Scientist: I want to learn what makes a binder better against one target, an acyl-CoA thioesterase from a Gammaproteobacteria bacterium, possibly a single domain of it. Here are the two sequences.

Target: MGDNDQRLLRSDVGEPTVRMMAMPKDANWLGDIFGGWLMSHADIAGAVLAYRRARGKVVTVGVKEFDFSSPVYIGDVVTFFTRITRTGRTSLTVHVRVFAERPGALPGDYIEVASGSFVYVHVDDFGKSVQLPEL

Starting binder, a 91-residue minibinder: MSSSDEENQNHPDLLHMSPETRELIREKLKEISERFGGQPVRLLKAFYVENNGKNGVFLRVRLDDGTVAAYMVDLKTKELTEQSRSKPASQ

Here is the predicted structure of the unmutated complex.
């Protein structure tokens, strides 16, 4: 197992929550041809971790500093790593780091392509904020 | 207001937004519907985005034909920009 594999398996990058192949897109508000795709799946990945911590329903309040550090190309295998970085009374901040494997790359050769911090709030069935359970 | 408009405005993601932002989203969902030939639009996700000094709202929606699309609404210019579009695979 190479050093890159061990680094990505360590907790310092978070948990590998979502892994998928990149598809074409045409939008550019976020500064990348896959910006909307990355945003959507980063949110899903963060929500999985937030849902587990809350042991219940969460809603996405917002995202801060979602940075696109390298391009994503068609055929890349993209992995979303998540880690809780802040826990408030009703809220969780989940840092999402996104890595790509280029076609033909050696196993474990990942490139960080995006990152950002998503804020989730634990809610009841009516959408009202609810205190997070104790660990 | 249509039945889909009412359902969208009750979406939990919108309950944490300002009244001004909620109204803007209602207008933009109507605009998206028009871009898809008047199809009803179901809101899946909505949240604020702060990116490189810009502030916007990310919207993920579903159309009746099964299309799922993502949009960004710029809060300053009110521009609605499509970010992605996909359809479920055929059975």
């Amino acid at each position: 197992m190479g050093d890159n594999d061990q680094r990505l398996l360590r907790s310092d990058v978070g948990e590998p929550t979502v892994r998928m192949m990149a598809m074409p897109k045409d939008a550019n508000w976020l500064g990348d041809i896959f910006g909307g795709w990355l945003m959507s799946h980063a949110d899903i990945a963060g929500a999985v971790l937030a849902y587990r911590r809350a042991r219940g329903k969460v809603v996405t309040v917002g995202v801060k500093e979602f940075d696109f550090s390298s391009p994503v190309y068609i055929g890349d295998v993209v992995t979303f790593f998540t880690r809780i970085t802040r826990t408030g009374r009703t809220s969780l901040t989940v840092h999402v780091r996104v890595f790509a494997e280029r076609p033909g790359a050696l196993p474990g050769d990942y490139i960080e392509v995006a990152s950002g911090s998503f804020v989730y709030v634990h809610v009841d069935d009516f959408g009202k904020s609810v205190q997070l359970p104790e660990l | 207001m249509s039945s889909s408009d009412e359902e969208n405005q009750n979406h939990p993601d919108l309950l944490h937004m300002s009244p001004e932002t909620r109204e803007l989203i209602r207008e933009k969902l109507k605009e998206i519907s028009e871009r898809f030939g008047g199809q009803p639009v179901r809101l899946l996700k909505a949240f604020y985005v702060e990116n490189n000094g810009k502030n916007g709202v990310f919207l993920r929606v579903r159309l009746d034909d099964g299309t799922v699309a993502a949009y960004m609404v710029d809060l300053k210019t009110k521009e609605l920009t499509e970010q992605s579009r996909s359809k479920p695979a055929s059975q």

Which part of the target does the binder sit on?

Colleague: A mostly greasy patch with a few charges. One target helix supplies Gly35, Gly36, Trp37, Met39, Ser40 and Asp43. Beside it runs a strand from Val59 to Lys64, followed by a loop with Glu65, Phe66 and Phe68. Phe118, Val121 and Val123 add more hydrophobic surface. The binder answers mainly with its first strand, residues 45 to 51, helped by its second helix and its other strands. Keep in mind that the structures are models, and every effect on binding we discuss is a computed interface score, not a laboratory result.

Scientist: The first candidate pairs H16F with M72W. On the binder's second helix, His16 only grazes the target's Val59, Val121, Val123, Gly127 and Ser129. Met72, on the third strand, packs against the target's Trp29 and Leu30. Describe the change in predicted affinity.

Colleague: Predicted affinity rises, so this double mutant becomes the current lead. Phe16 now packs against the target's Val59, Val61, Val121 and Val123, while Trp72 makes no lasting contact. A large aromatic plausibly suits those valines better than a polar histidine, but the two substitutions came together and can't be credited separately.

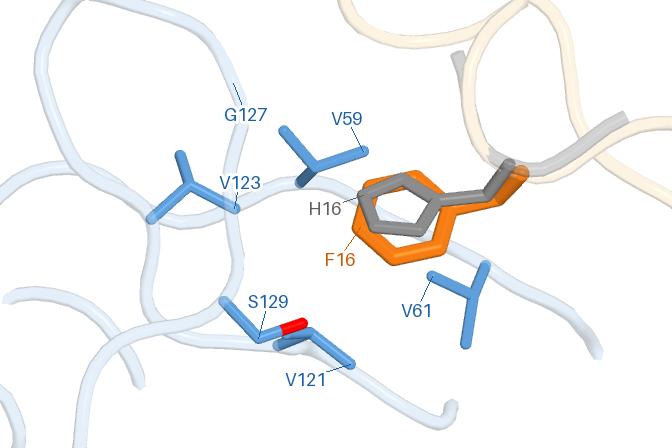
Close-up of H16F, with the old side chain gray, the new one orange, and the target's Val59, Val61, Val121, Val123, Gly127 and Ser129 in blue. Here and below, any dashes link polar atoms that lie close in one sampled model; the discussion ignores those that don't recur across predictions.

Scientist: Next, E50S with R60K. Glu50, on the binder's first strand, pairs through its backbone with the target's Val63. Arg60, on the second strand, brushes the target's Ser40 and Ile44. Is this variant predicted to be the better binder?

Colleague: No, it is predicted to be much worse, and the current lead stays. The model gives no trustworthy placement for either new side chain, so there are no new contacts to read. Losing Glu50's negative charge may hurt, with the target's Lys64 nearby, but the pairing leaves that open.

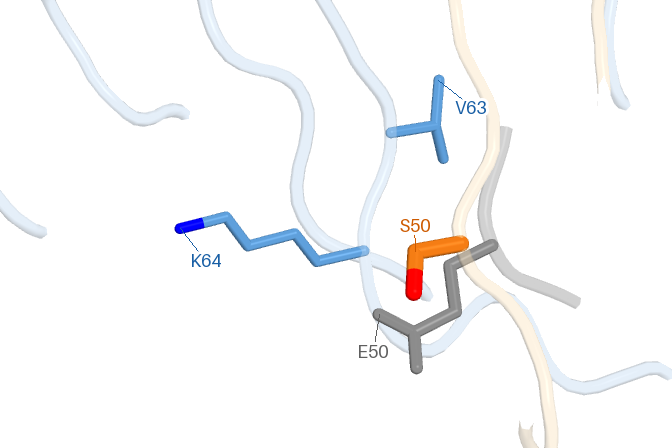
Close-up of E50S, with the target's Val63 and Lys64.

Scientist: Then F47L with A70I. Phe47, in the middle of the first strand, packs against the target's Met39, Asp43, Thr60 and Val63. Ala70, on the third strand, lightly touches the target's Gly36. Is the pair deleterious to binding?

Colleague: Yes, it is predicted to be deleterious, so it is dropped. Leu47 keeps the same four partners, but the binder shifts, and Asn51 picks up contacts with the target's Glu65. Ile70 finds no stable partner. Leucine is smaller than phenylalanine and has no ring, which may weaken the packing, though this candidate can't separate the two changes.

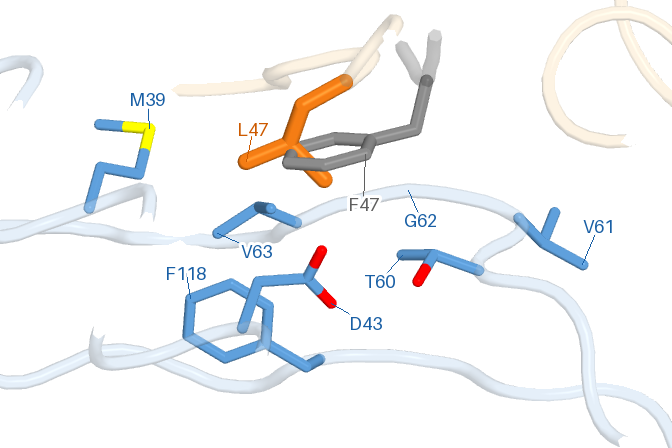
Close-up of F47L, with the target's Met39, Asp43, Thr60, Val61, Gly62, Val63 and Phe118.

Scientist: What about position 70 alone, as A70Q? The alanine there has only that light touch on Gly36. I'm worried a bulkier polar residue might wreck binding. Should I be?

Colleague: No, it is predicted to leave binding about where it was, and the current lead is kept. Gln70 does pack against the target's Gly36 and Ser40, while Val49 of the binder loses its packing on the target's Val63. The gain and the loss may roughly cancel.

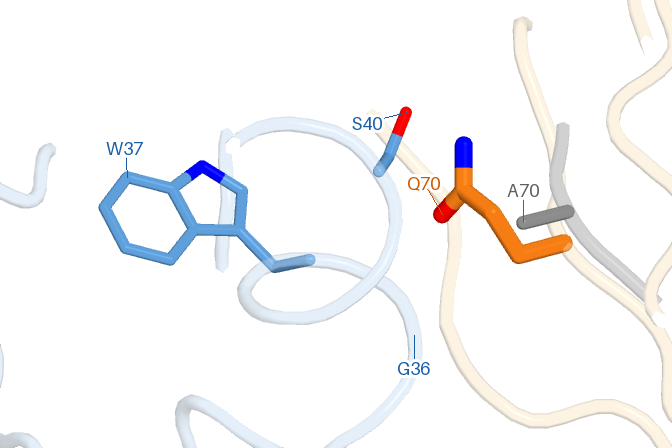
Close-up of A70Q, with the target's Gly36, Trp37 and Ser40.

Scientist: Back to the helix with F16M, starting from the phenylalanine that packs against the target's Val59, Val61, Val121 and Val123. How does it change affinity?

Colleague: It probably lowers it, and by a large margin in the prediction, so Phe16 stays. No reliable pose emerges for Met16, so its contacts can't be described. Methionine is hydrophobic too, which suggests that grease alone isn't enough here and the aromatic ring matters.

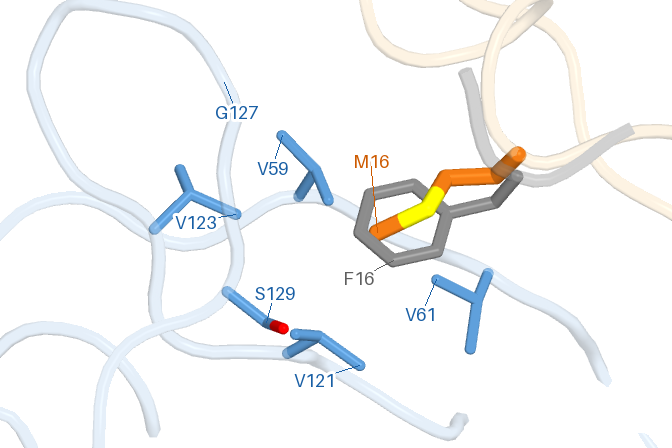
Close-up of F16M, with the target's Val59, Val61, Val121, Val123, Gly127 and Ser129.

Scientist: Now the fourth strand, with Q83R. Gln83 skims the target's Phe34, Gly35 and Gly36. Describe the change in predicted affinity.

Colleague: Predicted affinity holds steady, and the substitution isn't carried forward. Arg83 still makes only glancing contact, now with the target's Asp32, Phe34 and Gly36. A longer, positively charged side chain seems to find no firm partner here.

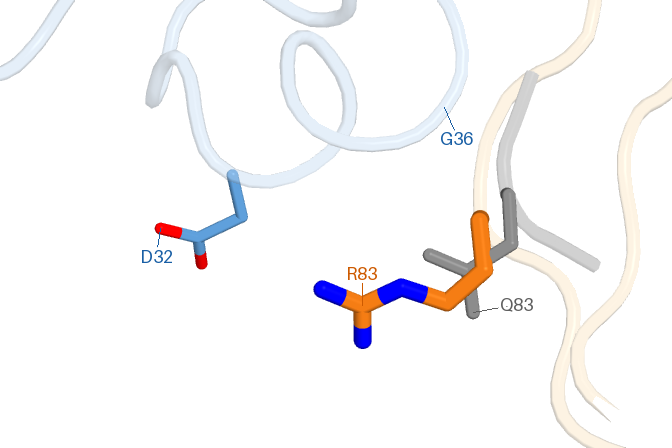
Close-up of Q83R, with the target's Asp32 and Gly36.

Scientist: Same position, opposite charge: Q83D, again replacing a glutamine with only light contacts. Is this variant predicted to be the better binder?

Colleague: Yes, it is predicted to be better, and it becomes the current lead. The side chain of Asp83 hydrogen-bonds to the backbone of the target's Gly36. Elsewhere, Phe47 gains packing on the target's Gly62 and Phe118, and Tyr48 regains a backbone pairing with Val61. A short acidic side chain appears to fit where glutamine and arginine only skimmed.

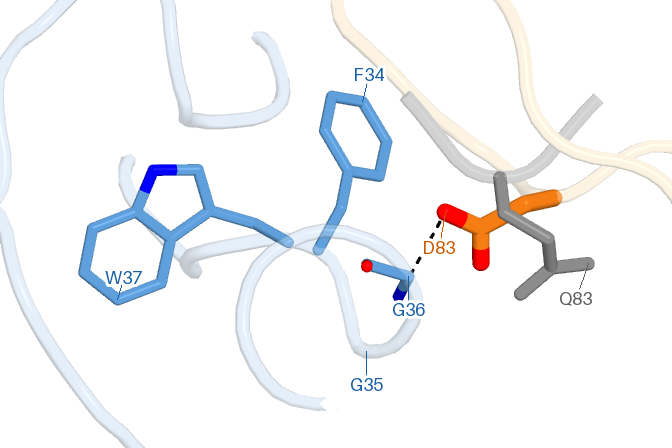
Close-up of Q83D, with the target's Phe34, Gly35, Gly36 and Trp37.

Scientist: K45L comes next. Lys45, on the first strand, forms a salt bridge with the target's Asp43 and a hydrogen bond to its Thr60. Is replacing it deleterious?

Colleague: Yes, strongly so by prediction, and the lysine stays. The model can't place Leu45 with any confidence. The likely reason is simple: leucine has no charge to offer Asp43.

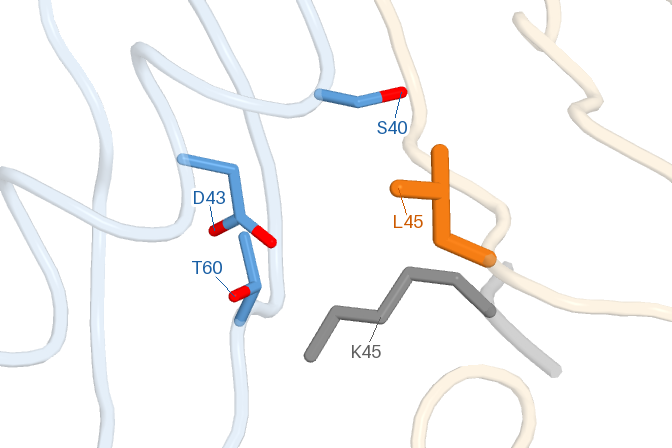
Close-up of K45L, with the target's Ser40, Asp43 and Thr60.

Scientist: Another pair, E50Q with R60Y. Glu50 pairs through its backbone with the target's Val63 and Glu65, and Arg60 packs against Ser40. I'm worried this might wreck binding. Should I be?

Colleague: Yes, binding is predicted to worsen sharply, so the current lead is unchanged. Gln50 keeps the backbone pairing with Val63 but not the one with Glu65. Tyr60 still packs on Ser40, the binder shifts, and Phe47 loses Gly62. Glutamine is close to glutamate in size but uncharged, so the charge may matter, though position 60 changed as well.

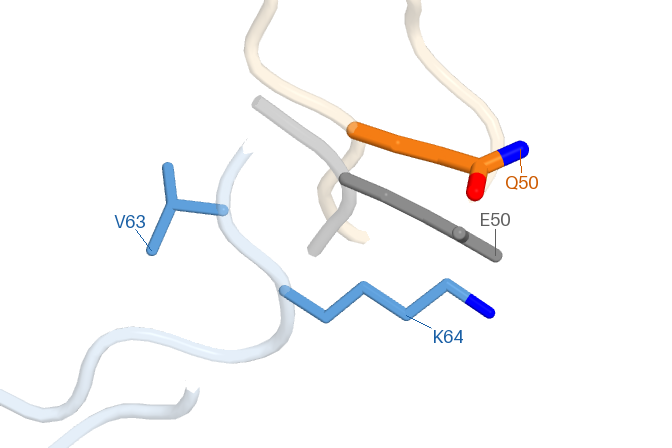
Close-up of E50Q, with the target's Val63 and Lys64.

Scientist: D13A, then. Asp13 is on the second helix, near Phe16, and just reaches the target's Val59. How does the substitution change affinity?

Colleague: It probably raises it, and this candidate becomes the current lead. Ala13 touches Val59 just as lightly as the aspartate did. The new contacts are on the first strand, where Glu50's side chain hydrogen-bonds to the backbone of the target's Glu65 and its own backbone pairs with Phe66. Removing a charge beside a valine may help, but the contacts don't show how that would reach the strand.

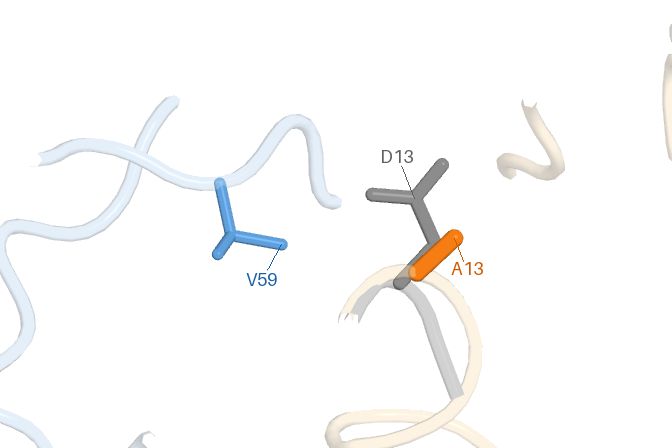
Close-up of D13A, with the target's Val59.

Scientist: Now N52K with K78G. Asn52 sits in the loop after the first strand, Lys78 is on the fourth strand, and neither has a lasting contact with the target. Describe the change in predicted affinity.

Colleague: Predicted affinity holds steady, so the pair is left out. Lys52 forms a salt bridge with the target's Asp67, Gly78 touches nothing, and Leu15 on the helix loses its packing on the target's Gly127. The new charge pair may be offset by that loss.

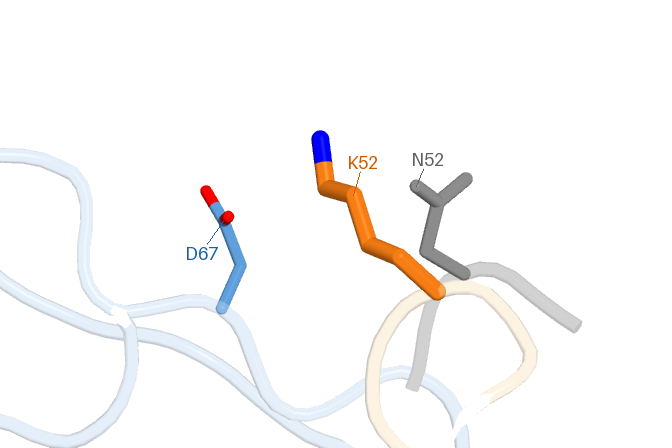
Close-up of N52K, from the pair with K78G, with the target's Asp67.

Scientist: And N52K on its own, from the same unengaged asparagine? Is it predicted to be the better binder?

Colleague: No, it is predicted to be comparable, and the current lead remains. This time Lys52 only grazes the target's Phe66 and Asp67. Opposite charges make a salt bridge possible, but one this loosely held may add little.

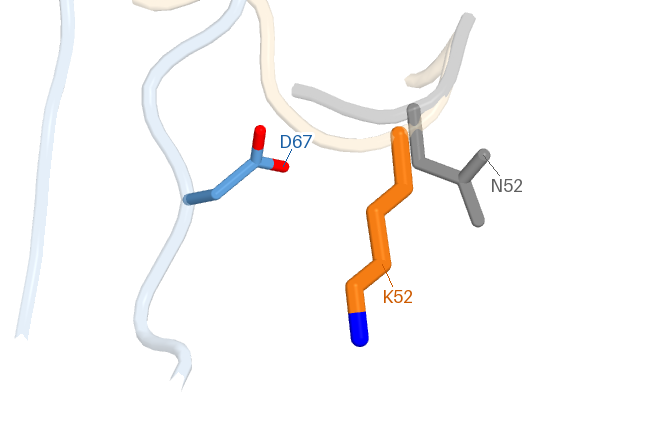
Close-up of N52K made alone, with the target's Asp67.

Scientist: Y48R with R60L. Tyr48, on the first strand, pairs through its backbone with the target's Val61 and Val63, and Arg60 makes slight contact with Ser40. Is the pair deleterious to binding?

Colleague: Yes, by a large predicted margin, and it goes no further. Arg48 keeps the backbone pairing with Val63 but loses Val61, while Leu60 still only brushes Ser40. The binder shifts, and Lys45, Phe47 and Val49 each lose a contact. A charged side chain may sit poorly among these valines, but the pair doesn't isolate it.

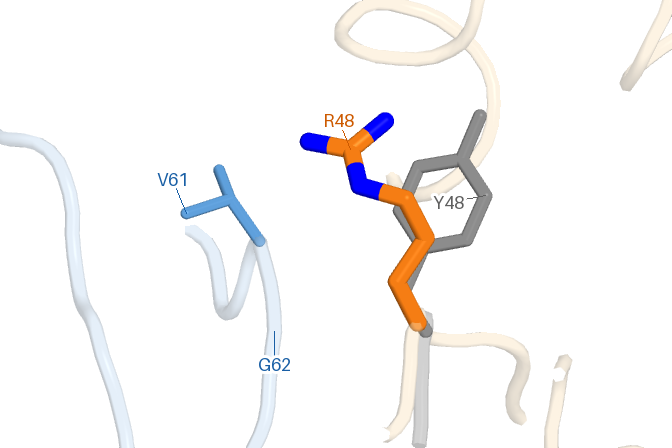
Close-up of Y48R, with the target's Val61 and Gly62.

Scientist: F47L again, this time alone. In the current lead, Phe47 packs against the target's Met39, Asp43, Thr60, Gly62, Val63 and Phe118. I'm worried losing the ring might wreck binding. Should I be?

Colleague: Yes, binding is predicted to worsen, so phenylalanine stays. Leu47 reaches only Met39, Asp43, Thr60 and Val63. The binder shifts, and Lys45 loses its hydrogen bond to Thr60. The smaller side chain probably covers less of the hydrophobic surface.

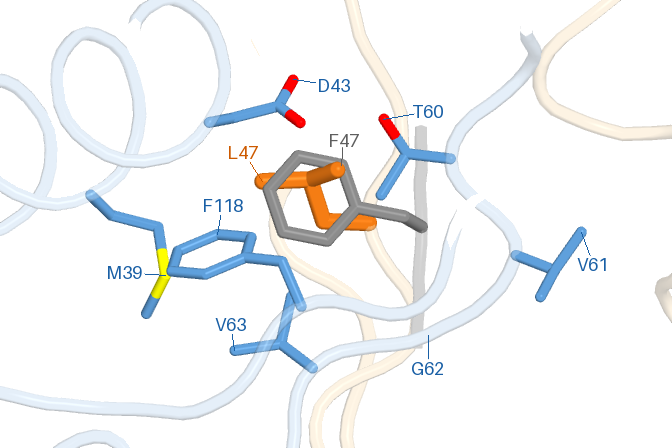
Close-up of F47L made alone, with the target's Met39, Asp43, Thr60, Val61, Gly62, Val63 and Phe118.

Scientist: F16L with S84G. Phe16 still packs on the four valines, and Ser84, on the fourth strand, packs against the target's Phe34. How does the pair change affinity?

Colleague: It probably lowers it, and the predicted drop is large, so neither change is kept. Leu16 makes only slight contact with Val59 and Val61, and Gly84 has no side chain to reach Phe34. Trp72, which had come to pack on the target's Met39, loses that contact too. Leucine's smaller size fits the loss at position 16, but the glycine may share the blame.

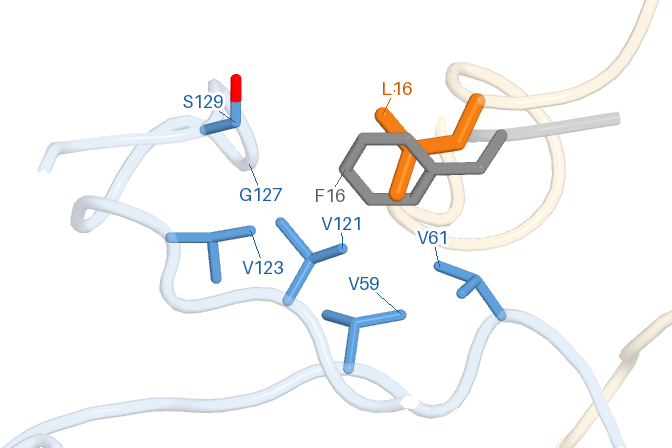
Close-up of F16L, with the target's Val59, Val61, Val121, Val123, Gly127 and Ser129.

Scientist: N51D, at the end of the first strand. Asn51's side chain hydrogen-bonds to the backbone of the target's Phe66. Describe the change in predicted affinity.

Colleague: Predicted affinity falls, and asparagine is retained. Asp51 has no lasting contact, and Glu50's side chain loses its hydrogen bond to the backbone of Glu65. The target's Glu65 and Asp67 are both acidic, so another negative charge here is probably unwelcome.

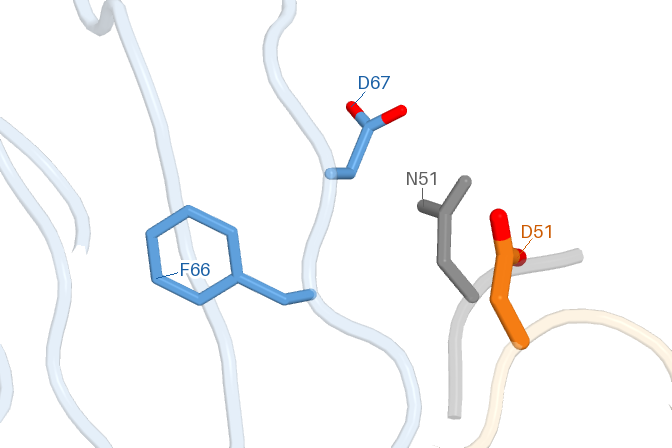
Close-up of N51D, with the target's Phe66 and Asp67.

Scientist: Then N51K with A70I. That replaces the same hydrogen-bonding asparagine, plus an alanine that now has no stable contact. Is this variant predicted to be the better binder?

Colleague: Yes, it is predicted to be better, and it becomes the current lead. Lys51 gives up the hydrogen bond and packs on the target's Phe68, while Ile70 packs on Gly36. A positive charge should suit this acidic stretch, and isoleucine offers more greasy surface than alanine. The data don't say which one helps.

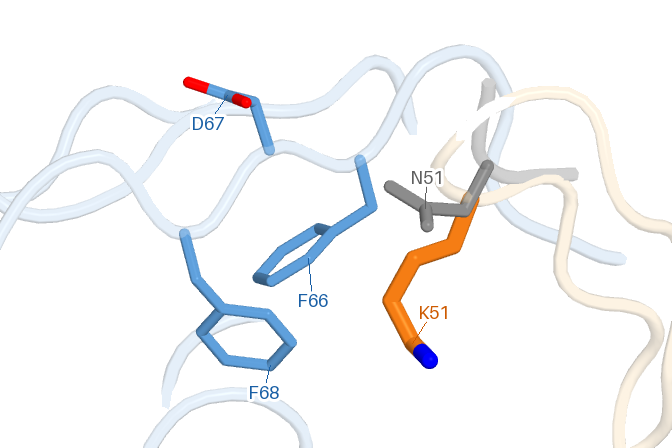
Close-up of N51K, with the target's Phe66, Asp67 and Phe68.

Scientist: T81V, on the fourth strand, where Thr81 has no firm contact with the target. Is it deleterious?

Colleague: No, it is predicted to be neutral, and the threonine stays. Val81 makes no lasting contact either, so a change in polarity there has little to act on.

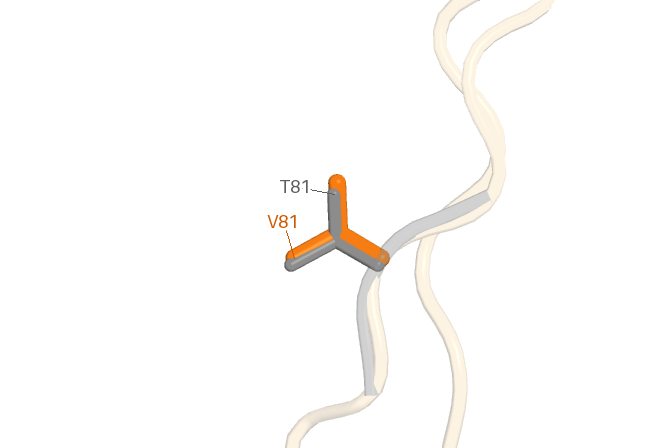
Close-up of T81V, where no target residue is close enough to be drawn.

Scientist: F47L once more, now in the current lead, where Phe47 packs on Met39, Asp43, Thr60, Val61, Gly62, Val63 and Phe118 of the target. I'm worried it might wreck binding. Should I be?

Colleague: Yes, binding is predicted to be far worse, and the substitution is rejected. Leu47 holds on to only Asp43 and Thr60, and backbone pairings from Tyr48 to Val61 and from Glu50 to Phe66 disappear. With more partners around the phenylalanine, the smaller leucine probably has more to lose.

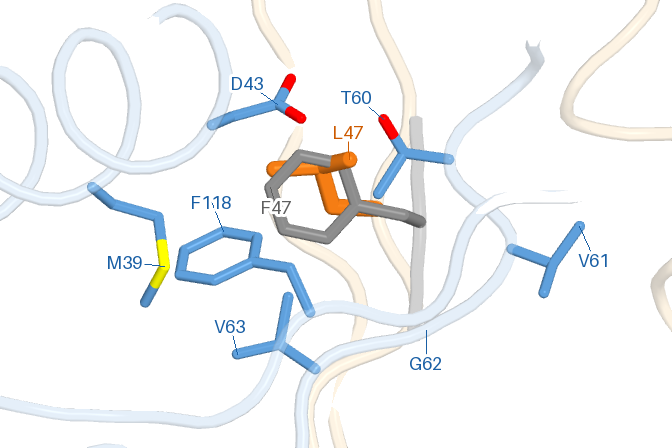
Close-up of F47L in the lead carrying Lys51 and Ile70, with the target's Met39, Asp43, Thr60, Val61, Gly62, Val63 and Phe118.

Scientist: So which design comes out on top?

Colleague: The one that brought in N51K and A70I. Relative to the start it carries D13A, H16F, N51K, A70I, M72W and Q83D, and it is predicted to bind far better.

Final design: MSSSDEENQNHPALLFMSPETRELIREKLKEISERFGGQPVRLLKAFYVEKNGKNGVFLRVRLDDGTVAIYWVDLKTKELTEDSRSKPASQ

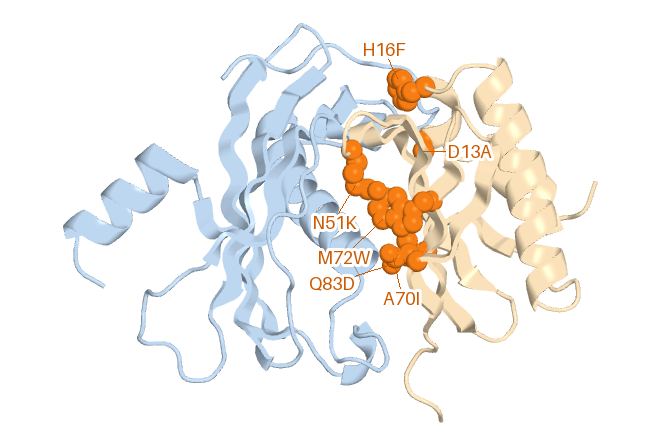
The whole final complex, with the target in pale blue, the binder in pale orange, and the side chains that differ from the start as orange spheres.

Scientist: What does this target want from a binder, then?

Colleague: The predictions favor a first strand that combines grease with charge. Position 47 needs a phenylalanine over the patch from Met39 to Phe118, since leucine was predicted worse every time, twice as a lone change. Position 45 needs a positive charge for Asp43, and leucine there was heavily penalized.

On the helix, position 16 wants a large aromatic against the four valines. Methionine alone was predicted far worse, and leucine failed too, though alongside another change. At position 13, a small neutral alanine is favored over aspartate.

Scientist: And the edges of the interface?

Colleague: Position 83 favors a short acidic side chain that can hydrogen-bond to the backbone of Gly36, as glutamine and arginine were no better than each other. Near Glu65 and Asp67, avoid adding negative charge at position 51. Lysine looks suitable there, but it was only tried together with Ile70. Position 70 itself is unsettled: glutamine was neutral, and isoleucine appeared once in a worse pair and once in a better one.

Scientist: What should I be cautious about?

Colleague: Every change at positions 48, 50 and 60 was predicted to be strongly harmful, but always in pairs, so keep Tyr48, Glu50 and Arg60 without assuming each is essential. Trp72 and Ser84 were never tested alone either. Positions 52 and 81 tolerated their substitutions, so they offer little leverage. Overall, the predictions favor filling the hydrophobic patch with aromatics, matching Asp43 with a lysine, and keeping acidic side chains away from the target's own acidic loop, unless, like Glu50, they already have partners there.